User: The target is a PH domain-containing protein from Actinomycetes: MISWLRRALARLGGGVPLPEGFDGALDAEERVLASAASARGALVATNRGLWVPGESGARRIGWHLLNRAVWRDGVLVLTEAEEYRRVDGAVLLRDLPRRRFRLDRSGRLPDVVHARVTGSIKSTQYRELSVGGARFVRRRVPGVDGTVLQVRPDRETDEDALAEYAREVARRLEREEHGVG

The starting binder is a nanobody: EVQLVESGGGVVQPGGSLRLSCAASGFTISSRPMYWYRQAAGIERELIASIAPGGITTYVDSVKGRFTISRDNSENTMYLQMNSLRAEDTGLYYCAADPSGFFFDIDGRAYLYWGQGTLVTVSS

A model of the two together, with the target as the first chain:
């Protein structure tokens, strides 16, 4: 691999240099926006997501799968969500355990994370059901034209009833996008 | 302590413009992420725009290109310039601030300081 050469050329071209030892495989059109070192490895923000250290090397979290990010006292705390159930036109999400990263020289990384996560949100609505409720979020998927309808149920929510309701919401949104009046 | 006061709402015709203000006290607006939310009748508040401490702005698709978030640090005031207003923009507009360096939470209602809101009505 010619990683050091790519880093050198990026500096000459005005791009953002990659941290030494970063082992993520960027996509062909993926652009680095910011990076920062942590004790457990580098964090690298791109137009496709946030690369974080993982058990098998760097792993990318899509901006549409970050539900919480806290920047305080030099520490970035992230909550990633996972899709655990798919229905027609929507996906059900749940939060993964928080991950924490101390960033002694954070540079632009916190601002880029904030902008990309918030910018991925196209709409958000909470809906009450007979038992519990759920948050419905349309998120822009990085690198793809379009959105995904994400559904975040409350703990007490009847998920089968929610799944049926979510299909109806997705159908309504599809009709609105195609101008069905 | 921390207070956010919105102003500038009113009645405007479709295609018109309004500028909302959010005067902050109890903290320096440039040190925190700041947000505009709106609430249409029968719907919960939705995020529409944000500005980071470093100045990067974001917008949801429904307002992008029409609304501009900005701030004046000397007056400790954030603004929302709203152009090309549509009937769908009608609602209560709230400014919000992260009280403790908190960054972003998609469920974020519990962590933000809120103003009382200013009503924008777009009708002919």
């Amino acid at each position: 691999m010619i990683s050091w050469l790519r880093r050198a050329l990026a500096r000459l071209g005005g791009g953002v240099p990659l941290p030494e030892g970063f082992d993520g495989a960027l996509d062909a059109e993926e652009r680095v926006l910011a990076s920062a070192a942590s004790a457990r490895g580098a964090l690298v923000a791109t137009n496709r997501g946030l690369w974080v250290p993982g058990e098998s090397g760097a792993r990318r979290i899509g901006w549409h799968l970050l539900n919480r990010a806290v920047w305080r006292d030099g520490v970035l705390v992230l909550t990633e969500a996972e899709e655990y159930r798919r229905v027609d036109g929507a996906v059900l999400l749940r939060d993964l355990p928080r991950r924490r990263f101390r960033l002694d020289r954070s540079g632009r990384l916190p601002d880029v994370v904030h902008a990309r996560v918030t910018g991925s949100i196209k709409s958000t609505q909470y809906r009450e059901l007979s038992v519990g409720g759920a948050r419905f979020v349309r998120r822009r998927v990085p690198g793809v034209d379009g959105t995904v309808l994400q559904v975040r149920p409350d703990r007490e929510t009847d998920e089968d009833a929610l799944a049926e309701y979510a299909r109806e919401v997705a159908r309504r949104l599809e009709r609105e996008e195609h101008g069905v009046g | 302590e921390v207070q956010l006061v919105e102003s500038g709402g009113g009645v405007v015709q479709p295609g018109g413009s309004l500028r909302l203000s959010c005067a902050a006290s109890g903290f320096t607006i440039s040190s925190r992420p700041m947000y505009w939310y709106r609430q249409a009748a029968g719907i919960e508040r939705e995020l529409i725009a944000s500005i980071a401490p470093g100045g990067i702005t974001t917008y949801v698709d429904s307002v992008k290109g029409r609304f501009t978030i900005s701030r004046d640090n000397s007056e400790n005031t954030m603004y929302l310039q709203m152009n090309s207003l549509r009937a769908e923009d009608t609602g209560l507009y709230y400014c919000a601030a992260d009280p403790s360096g908190f960054f972003f939470d998609i469920d974020g209602r519990a962590y933000l300081y809120w103003g009382q809101g200013t009503l924008v009505t777009v009708s002919s």

How does it sit?

Model: All structures and binding changes here are computed predictions, not measurements. Numbering runs sequentially along each chain, without an antibody scheme.

The binder's CDR3 lies along a target strand, its F104 and I106 making backbone hydrogen bonds with target A69 and N67. Binder D105 forms a salt bridge with target R68, and binder D107 with target R135 and R152. CDR1 and CDR2 rest on the target helix carrying D111 and H114.

User: Taking that as the first parent, does A52R+S100N raise, lower or preserve binding?

Model: It lowers predicted binding, so the parent stays. Binder A52 lies against target H114, and binder S100 hydrogen-bonds to target R72. Arginine may be too bulky beside the helix, but the mutant has no reliable pose to confirm that.

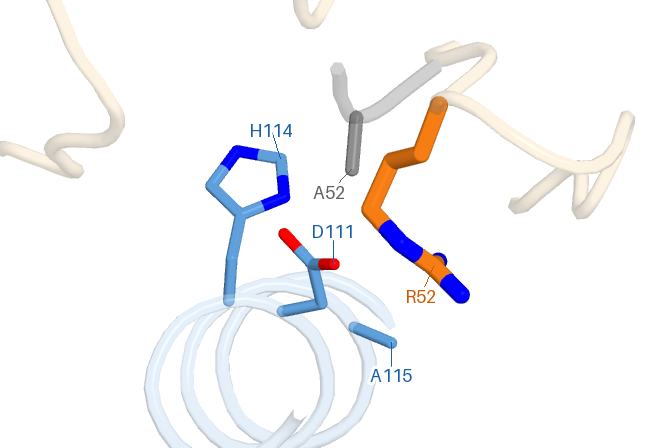
A52R beside target D111, H114 and A115, with the old side chain gray, the new one orange and target residues blue. These views use one predicted model apiece and draw its polar contacts as dashes; the text follows the consensus of the predictions, so the two can differ.

User: How does G54L+Y111F bind compared with the parent?

Model: More tightly in the prediction, and it becomes the parent. Binder L54 keeps glycine's backbone hydrogen bond to target D111 and adds packing against target R108 and D111. Binder residue 111 only grazes the target either way, so leucine's added surface is the likelier cause, though CDR3 contacts also rearrange.

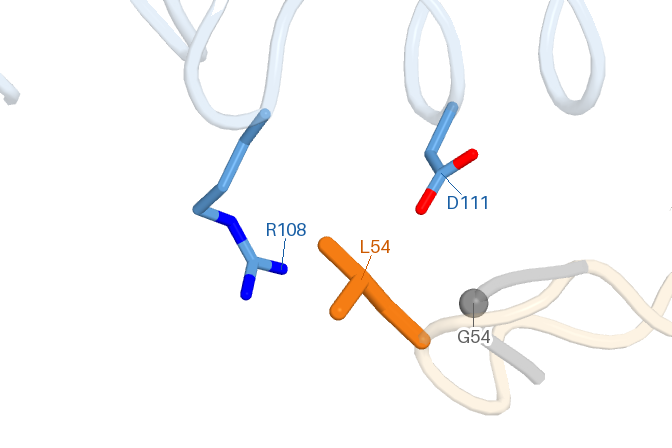
G54L with target R108 and D111.

User: Tell me plainly whether Y59F+S100R helps or harms binding.

Model: Neither, really, by prediction, so the parent stays. Binder R100 leans on target R72, where like charges may offset the added packing. Binder residue 59 loses a faint contact with target K122, and binder D61 loses its salt bridge there.

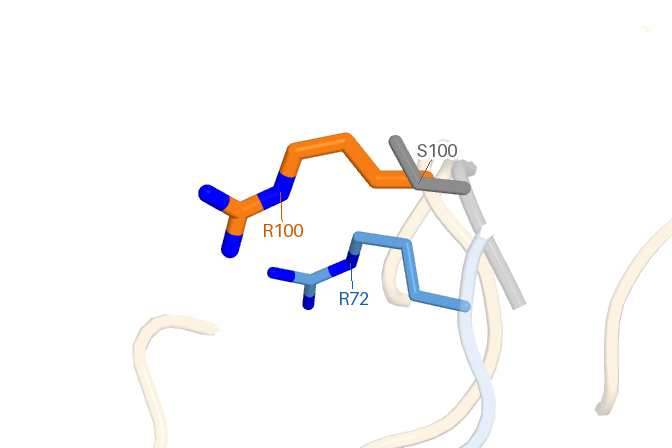
S100R with target R72.

User: Does I56Y+S100W+I106L retain less affinity than the parent?

Model: Yes, it is predicted to retain less, and is dropped. Binder Y56 no longer packs against target D111, while binder W100 hardly reaches the target. Binder L106 keeps the strand pairing and gains a backbone hydrogen bond to target R135, but loses target R139. Either isoleucine may fit better than its replacement.

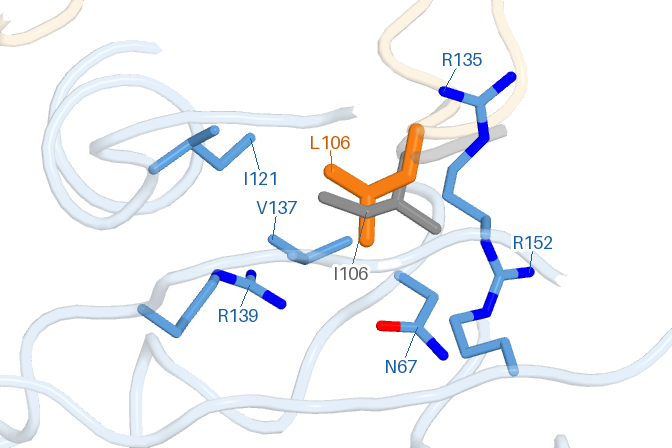
I106L among target N67, I121, R135, V137, R139 and R152.

User: Does Y59F+I106D raise, lower or preserve binding?

Model: It lowers computed binding and is discarded, with no dependable pose. Binder Y59 is peripheral, whereas binder I106 sits against target I121 and V137. Putting a charge on that nonpolar patch is the probable cost.

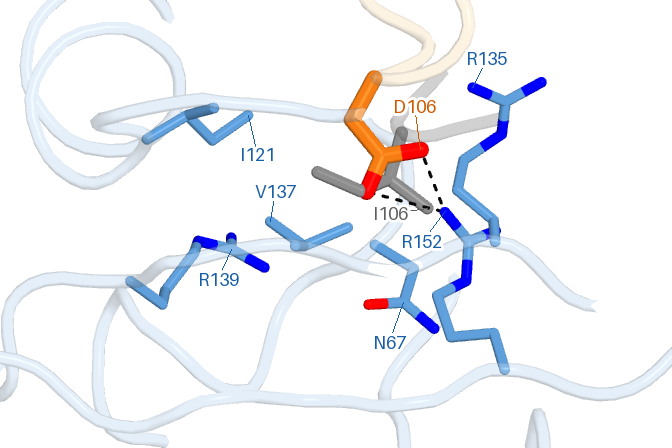
I106D among target N67, I121, R135, V137, R139 and R152.

User: Describe how F102I+G108E binds relative to the parent.

Model: It is predicted to bind far more tightly, and both mutations carry forward. Binder F102 packs between the target's strand and helix, whereas I102 only skims the strand in this pose. Binder residue 108 has no steady contact before or after. Backbone hydrogen bonds appear from binder G55 and I56 to target D111, and from binder F103 to target A69, but the contacts do not readily explain so large a gain.

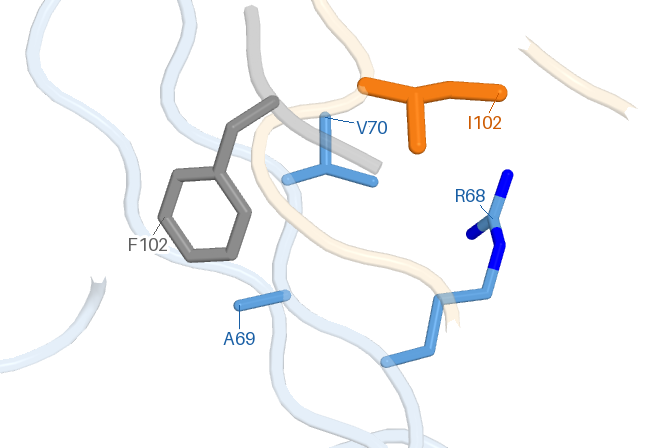
F102I near target R68, A69 and V70, with the old binder laid onto the new pose.

User: Does Y35H+I56V+F104N help or harm?

Model: It harms predicted binding severely and is rejected. In the parent, binder Y35 hydrogen-bonds to target H114, binder I56 touches target D111 and V112, and binder F104 covers target V117 and I121. The mutant cannot be placed with confidence. Losing nonpolar cover plausibly hurts, but all three mutations may contribute.

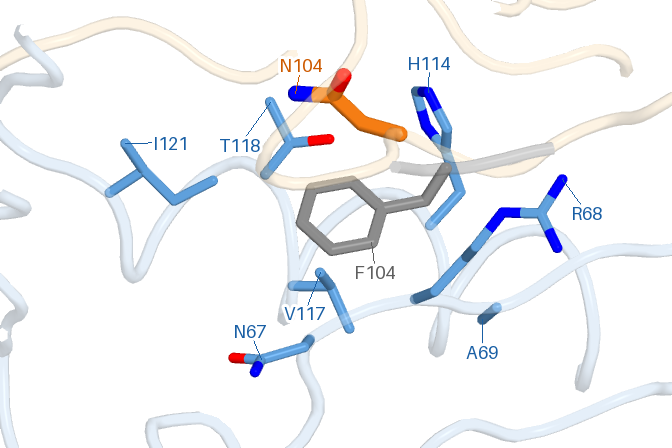
F104N among target N67, R68, A69, H114, V117, T118 and I121.

User: Does P53H+D107Y retain less affinity?

Model: Yes, far less as modelled, so the parent stands. Binder H53 gains a hydrogen bond to target D111. Binder Y107, however, gives up aspartate's salt bridges to target R135 and R152 and packs only against R152, apparently a poor exchange.

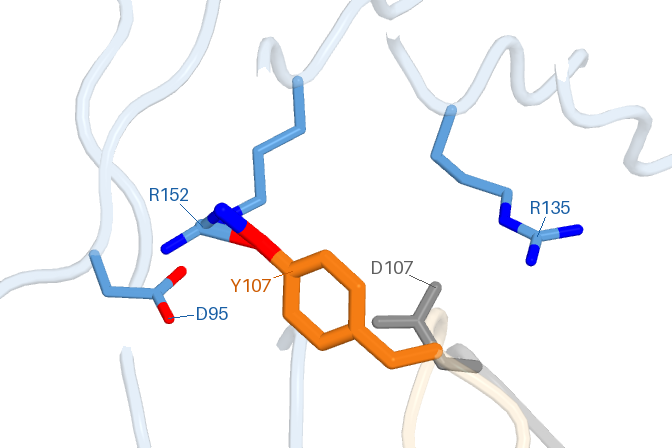
D107Y with target D95, R135 and R152.

User: Indicate whether S100E+D105Q raises, lowers or preserves binding.

Model: It lowers predicted binding and is not kept. Binder E100 retains the backbone hydrogen bond to target R72. Binder Q105 still touches target R68, but a neutral hydrogen bond replaces the salt bridge, suggesting that the charge matters.

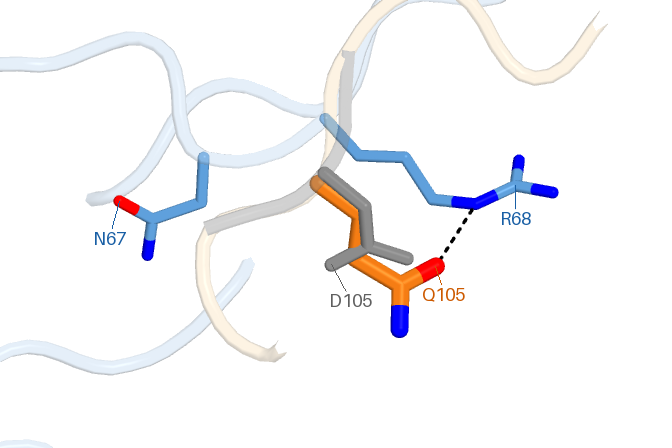
D105Q with target N67 and R68.

User: How does P53E+D107G compare with the parent?

Model: It is expected to bind far more weakly, and is dropped. Binder G107 has no side chain to pair with target R135 and R152. Binder E53 gains a backbone hydrogen bond to target D111 but brings a like charge close to it. Both changes could hurt.

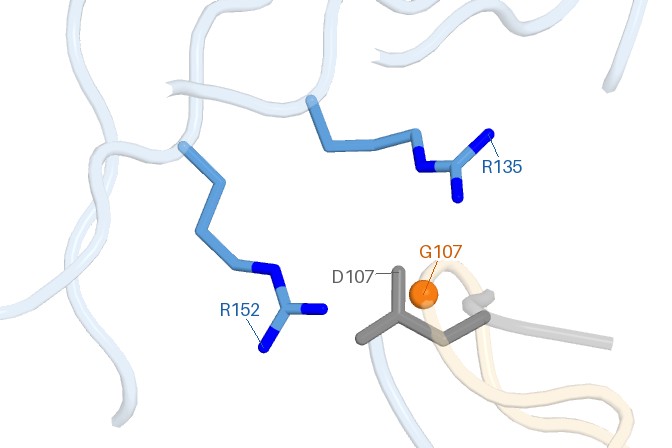
D107G with target R135 and R152.

User: Plainly, does A52S+P53R+D107W help or harm?

Model: It helps predicted binding and becomes the parent. Binder R53 forms a salt bridge with target D111, which proline scarcely reaches. Binder W107 loses aspartate's salt bridges but spreads over target L93, R135, V137 and R152. Its broad ring may repay that loss by covering both nonpolar side chains and arginines, which tyrosine does only in part and glycine cannot.

Meanwhile the pose shifts, binder S52 sits more loosely on the helix than alanine, and CDR2 loses backbone hydrogen bonds to target D111. The gain belongs to the combination.

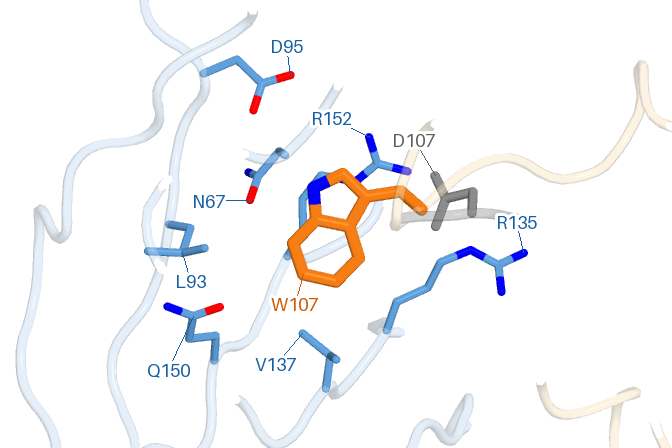
D107W among target N67, L93, D95, R135, V137, Q150 and R152.

User: Does F103L+W107D hold less affinity than this parent?

Model: Yes, much less by prediction, so it is rejected. The pose shifts, and binder residue 103 moves from target V70 to target A69, W71, P110 and H114. Binder D107 recovers its salt bridges, but these seemingly do not replace tryptophan's packing.

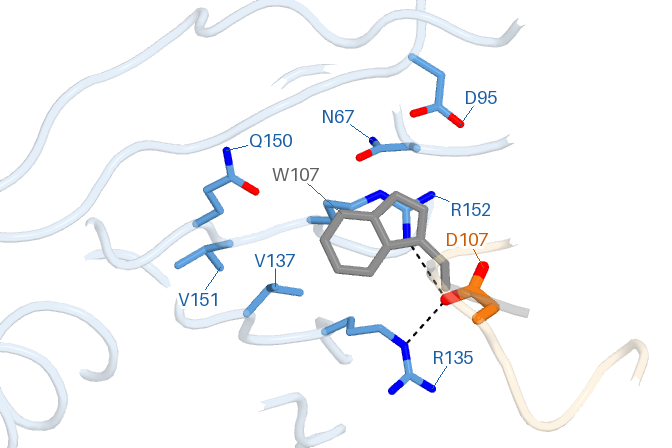
W107D among target N67, D95, R135, V137, Q150, V151 and R152.

User: Does S52T+S100D+W107D raise, lower or preserve binding?

Model: It lowers computed binding sharply, and the parent stays. Binder T52 and D100 gain hydrogen bonds to target D111 and R72, respectively. Binder D107 again trades packing for salt bridges, here close to the like charge of target D95. Two large losses sharing W107D point toward tryptophan's value, though neither isolates it.

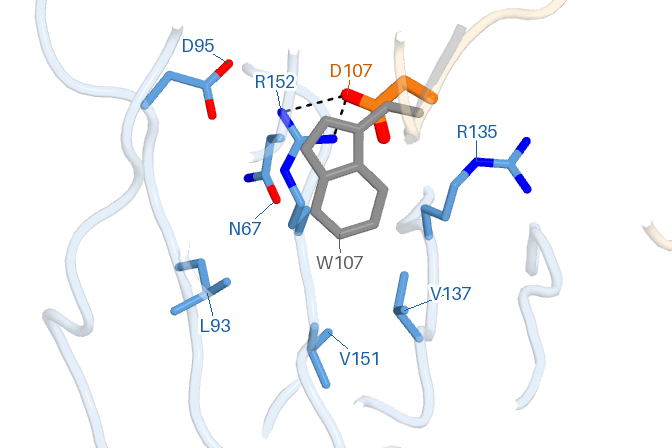
W107D among target N67, L93, D95, R135, V137, V151 and R152.

User: Describe how I102W+E108R binds compared with the parent.

Model: More weakly, as modelled, so it is set aside. In the current parent, binder I102 pairs its backbone with target W71 and nestles against target W71, P110, D111 and H114. Tryptophan keeps most of this, exchanging target D111 for A69, and may be too bulky. Binder residue 108 still makes no steady contact, although its charge reversal could matter.

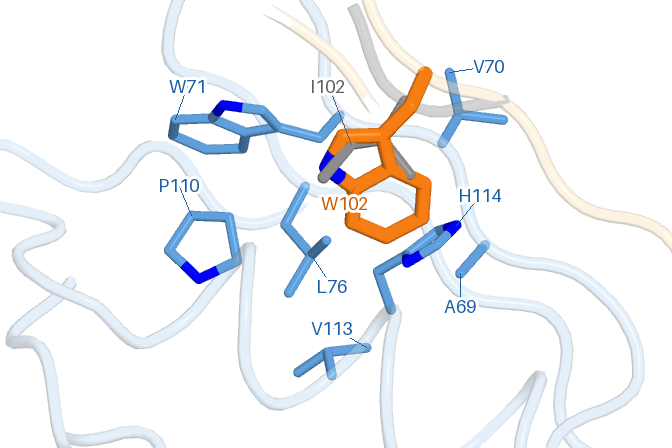
I102W among target A69, V70, W71, L76, P110, V113 and H114.

User: Does I102H+F104M help or harm?

Model: It greatly harms predicted binding and is dropped. Binder H102 loses the backbone pairing with target W71 and packs only against target V70. Binder M104 keeps its backbone pairing and target V117, but loses target H114, T118 and I121. Both nonpolar anchors appear weakened.

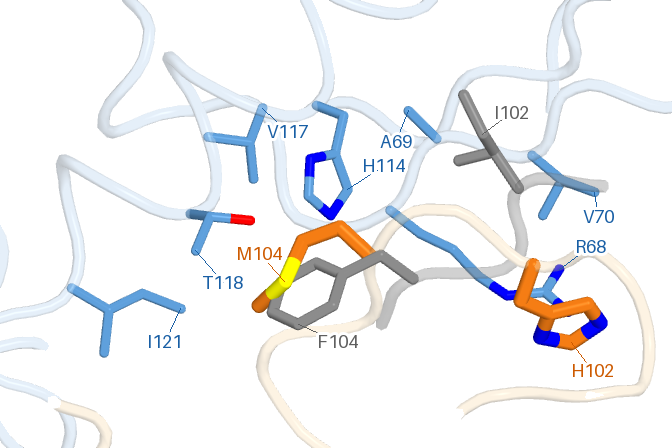
F104M and I102H among target R68, A69, V70, H114, V117, T118 and I121.

User: Does Y59R+I102L retain less affinity?

Model: Yes, its expected affinity is lower, and the parent remains. Binder L102 keeps most of isoleucine's contacts but loses target H114, so side-chain shape may matter. Binder R59, like the tyrosine it replaces, only brushes target K122.

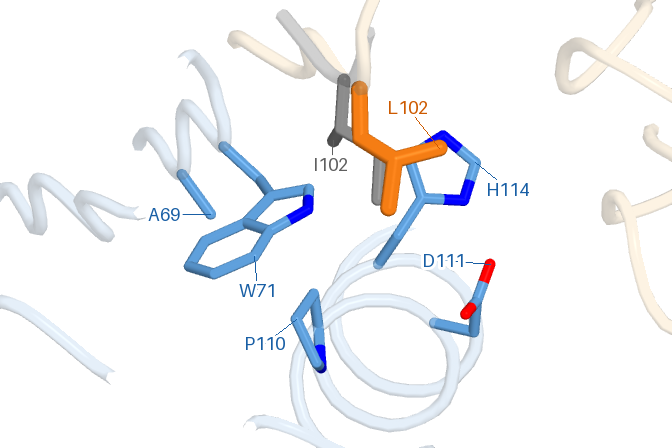
I102L with target A69, W71, P110, D111 and H114.

User: Does T58S+I102T raise, lower or preserve binding?

Model: It lowers predicted binding steeply and is discarded. Binder S58 largely loses threonine's contact with target A115 and G119. Binder T102 keeps the backbone pairing but no longer packs against target P110 or D111. Both smaller side chains probably leave the helix less well covered.

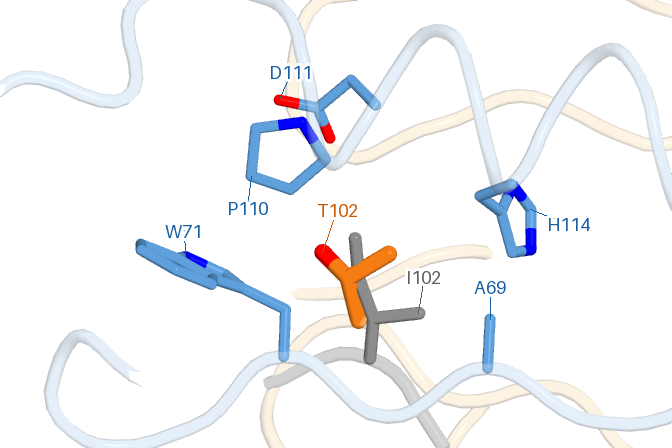
I102T with target A69, W71, P110, D111 and H114.

User: How does I102Y+R109W bind relative to the parent?

Model: Far more weakly in the prediction, so it is not adopted. Binder Y102 keeps isoleucine's contacts and adds a hydrogen bond to target D111, while binder W109 removes a like charge near target R135. Binder R53 loses its packing against target D111, but otherwise the contacts leave this loss unexplained.

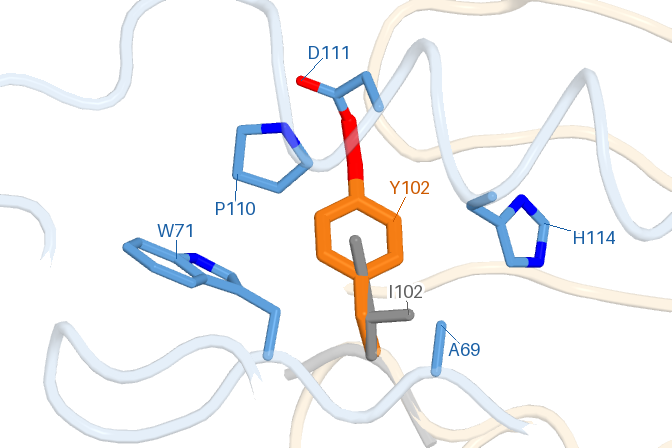
I102Y with target A69, W71, P110, D111 and H114.

User: Which design comes out best overall?

Model: The one carrying A52S+P53R+G54L+F102I+D107W+G108E+Y111F. It is predicted to bind far better than the start, and its interface is modelled with confidence.

Its sequence is: EVQLVESGGGVVQPGGSLRLSCAASGFTISSRPMYWYRQAAGIERELIASISRLGITTYVDSVKGRFTISRDNSENTMYLQMNSLRAEDTGLYYCAADPSGIFFDIWERAFLYWGQGTLVTVSS

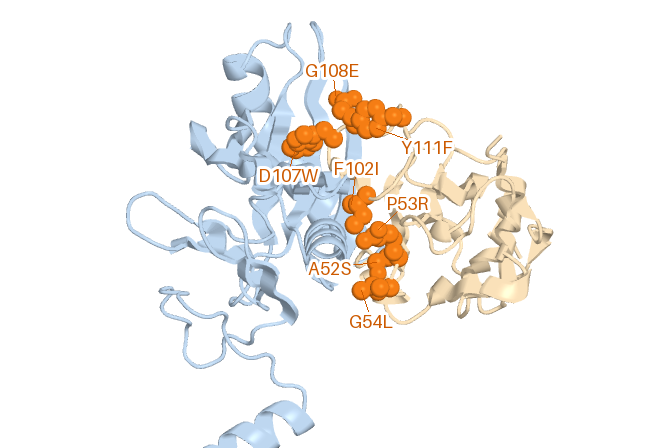
The whole final complex, with the target pale blue, the binder pale orange and side chains that differ from the start as orange spheres.

User: What does this target want from a binder?

Model: The predictions favor a CDR3 whose residues 102, 104 and 106 pair their backbones with target W71, A69 and N67 while their side chains cover the neighboring surface. Since mutations always come in combinations here, each positional preference is an inference.

In the binder's CDR3, the favored set is isoleucine at 102 and 106, phenylalanine at 104, an acidic residue at 105 facing target R68, and tryptophan at 107 across target L93, R135, V137 and R152. Along the helix, the predictions favor binder Y35 against target H114, a positive binder R53 beside target D111, and packing from binder L54, I56 and T58.

They disfavor polar replacements at binder 102, 104 and 106, aromatic rings at binder 102, and neutralizing binder 105. Even leucine for isoleucine at binder 102 or 106 appears only in designs predicted to be weaker, and no design changing binder 100 improves on its parent. At binder 107, avoid giving up the salt bridges unless broad packing takes their place.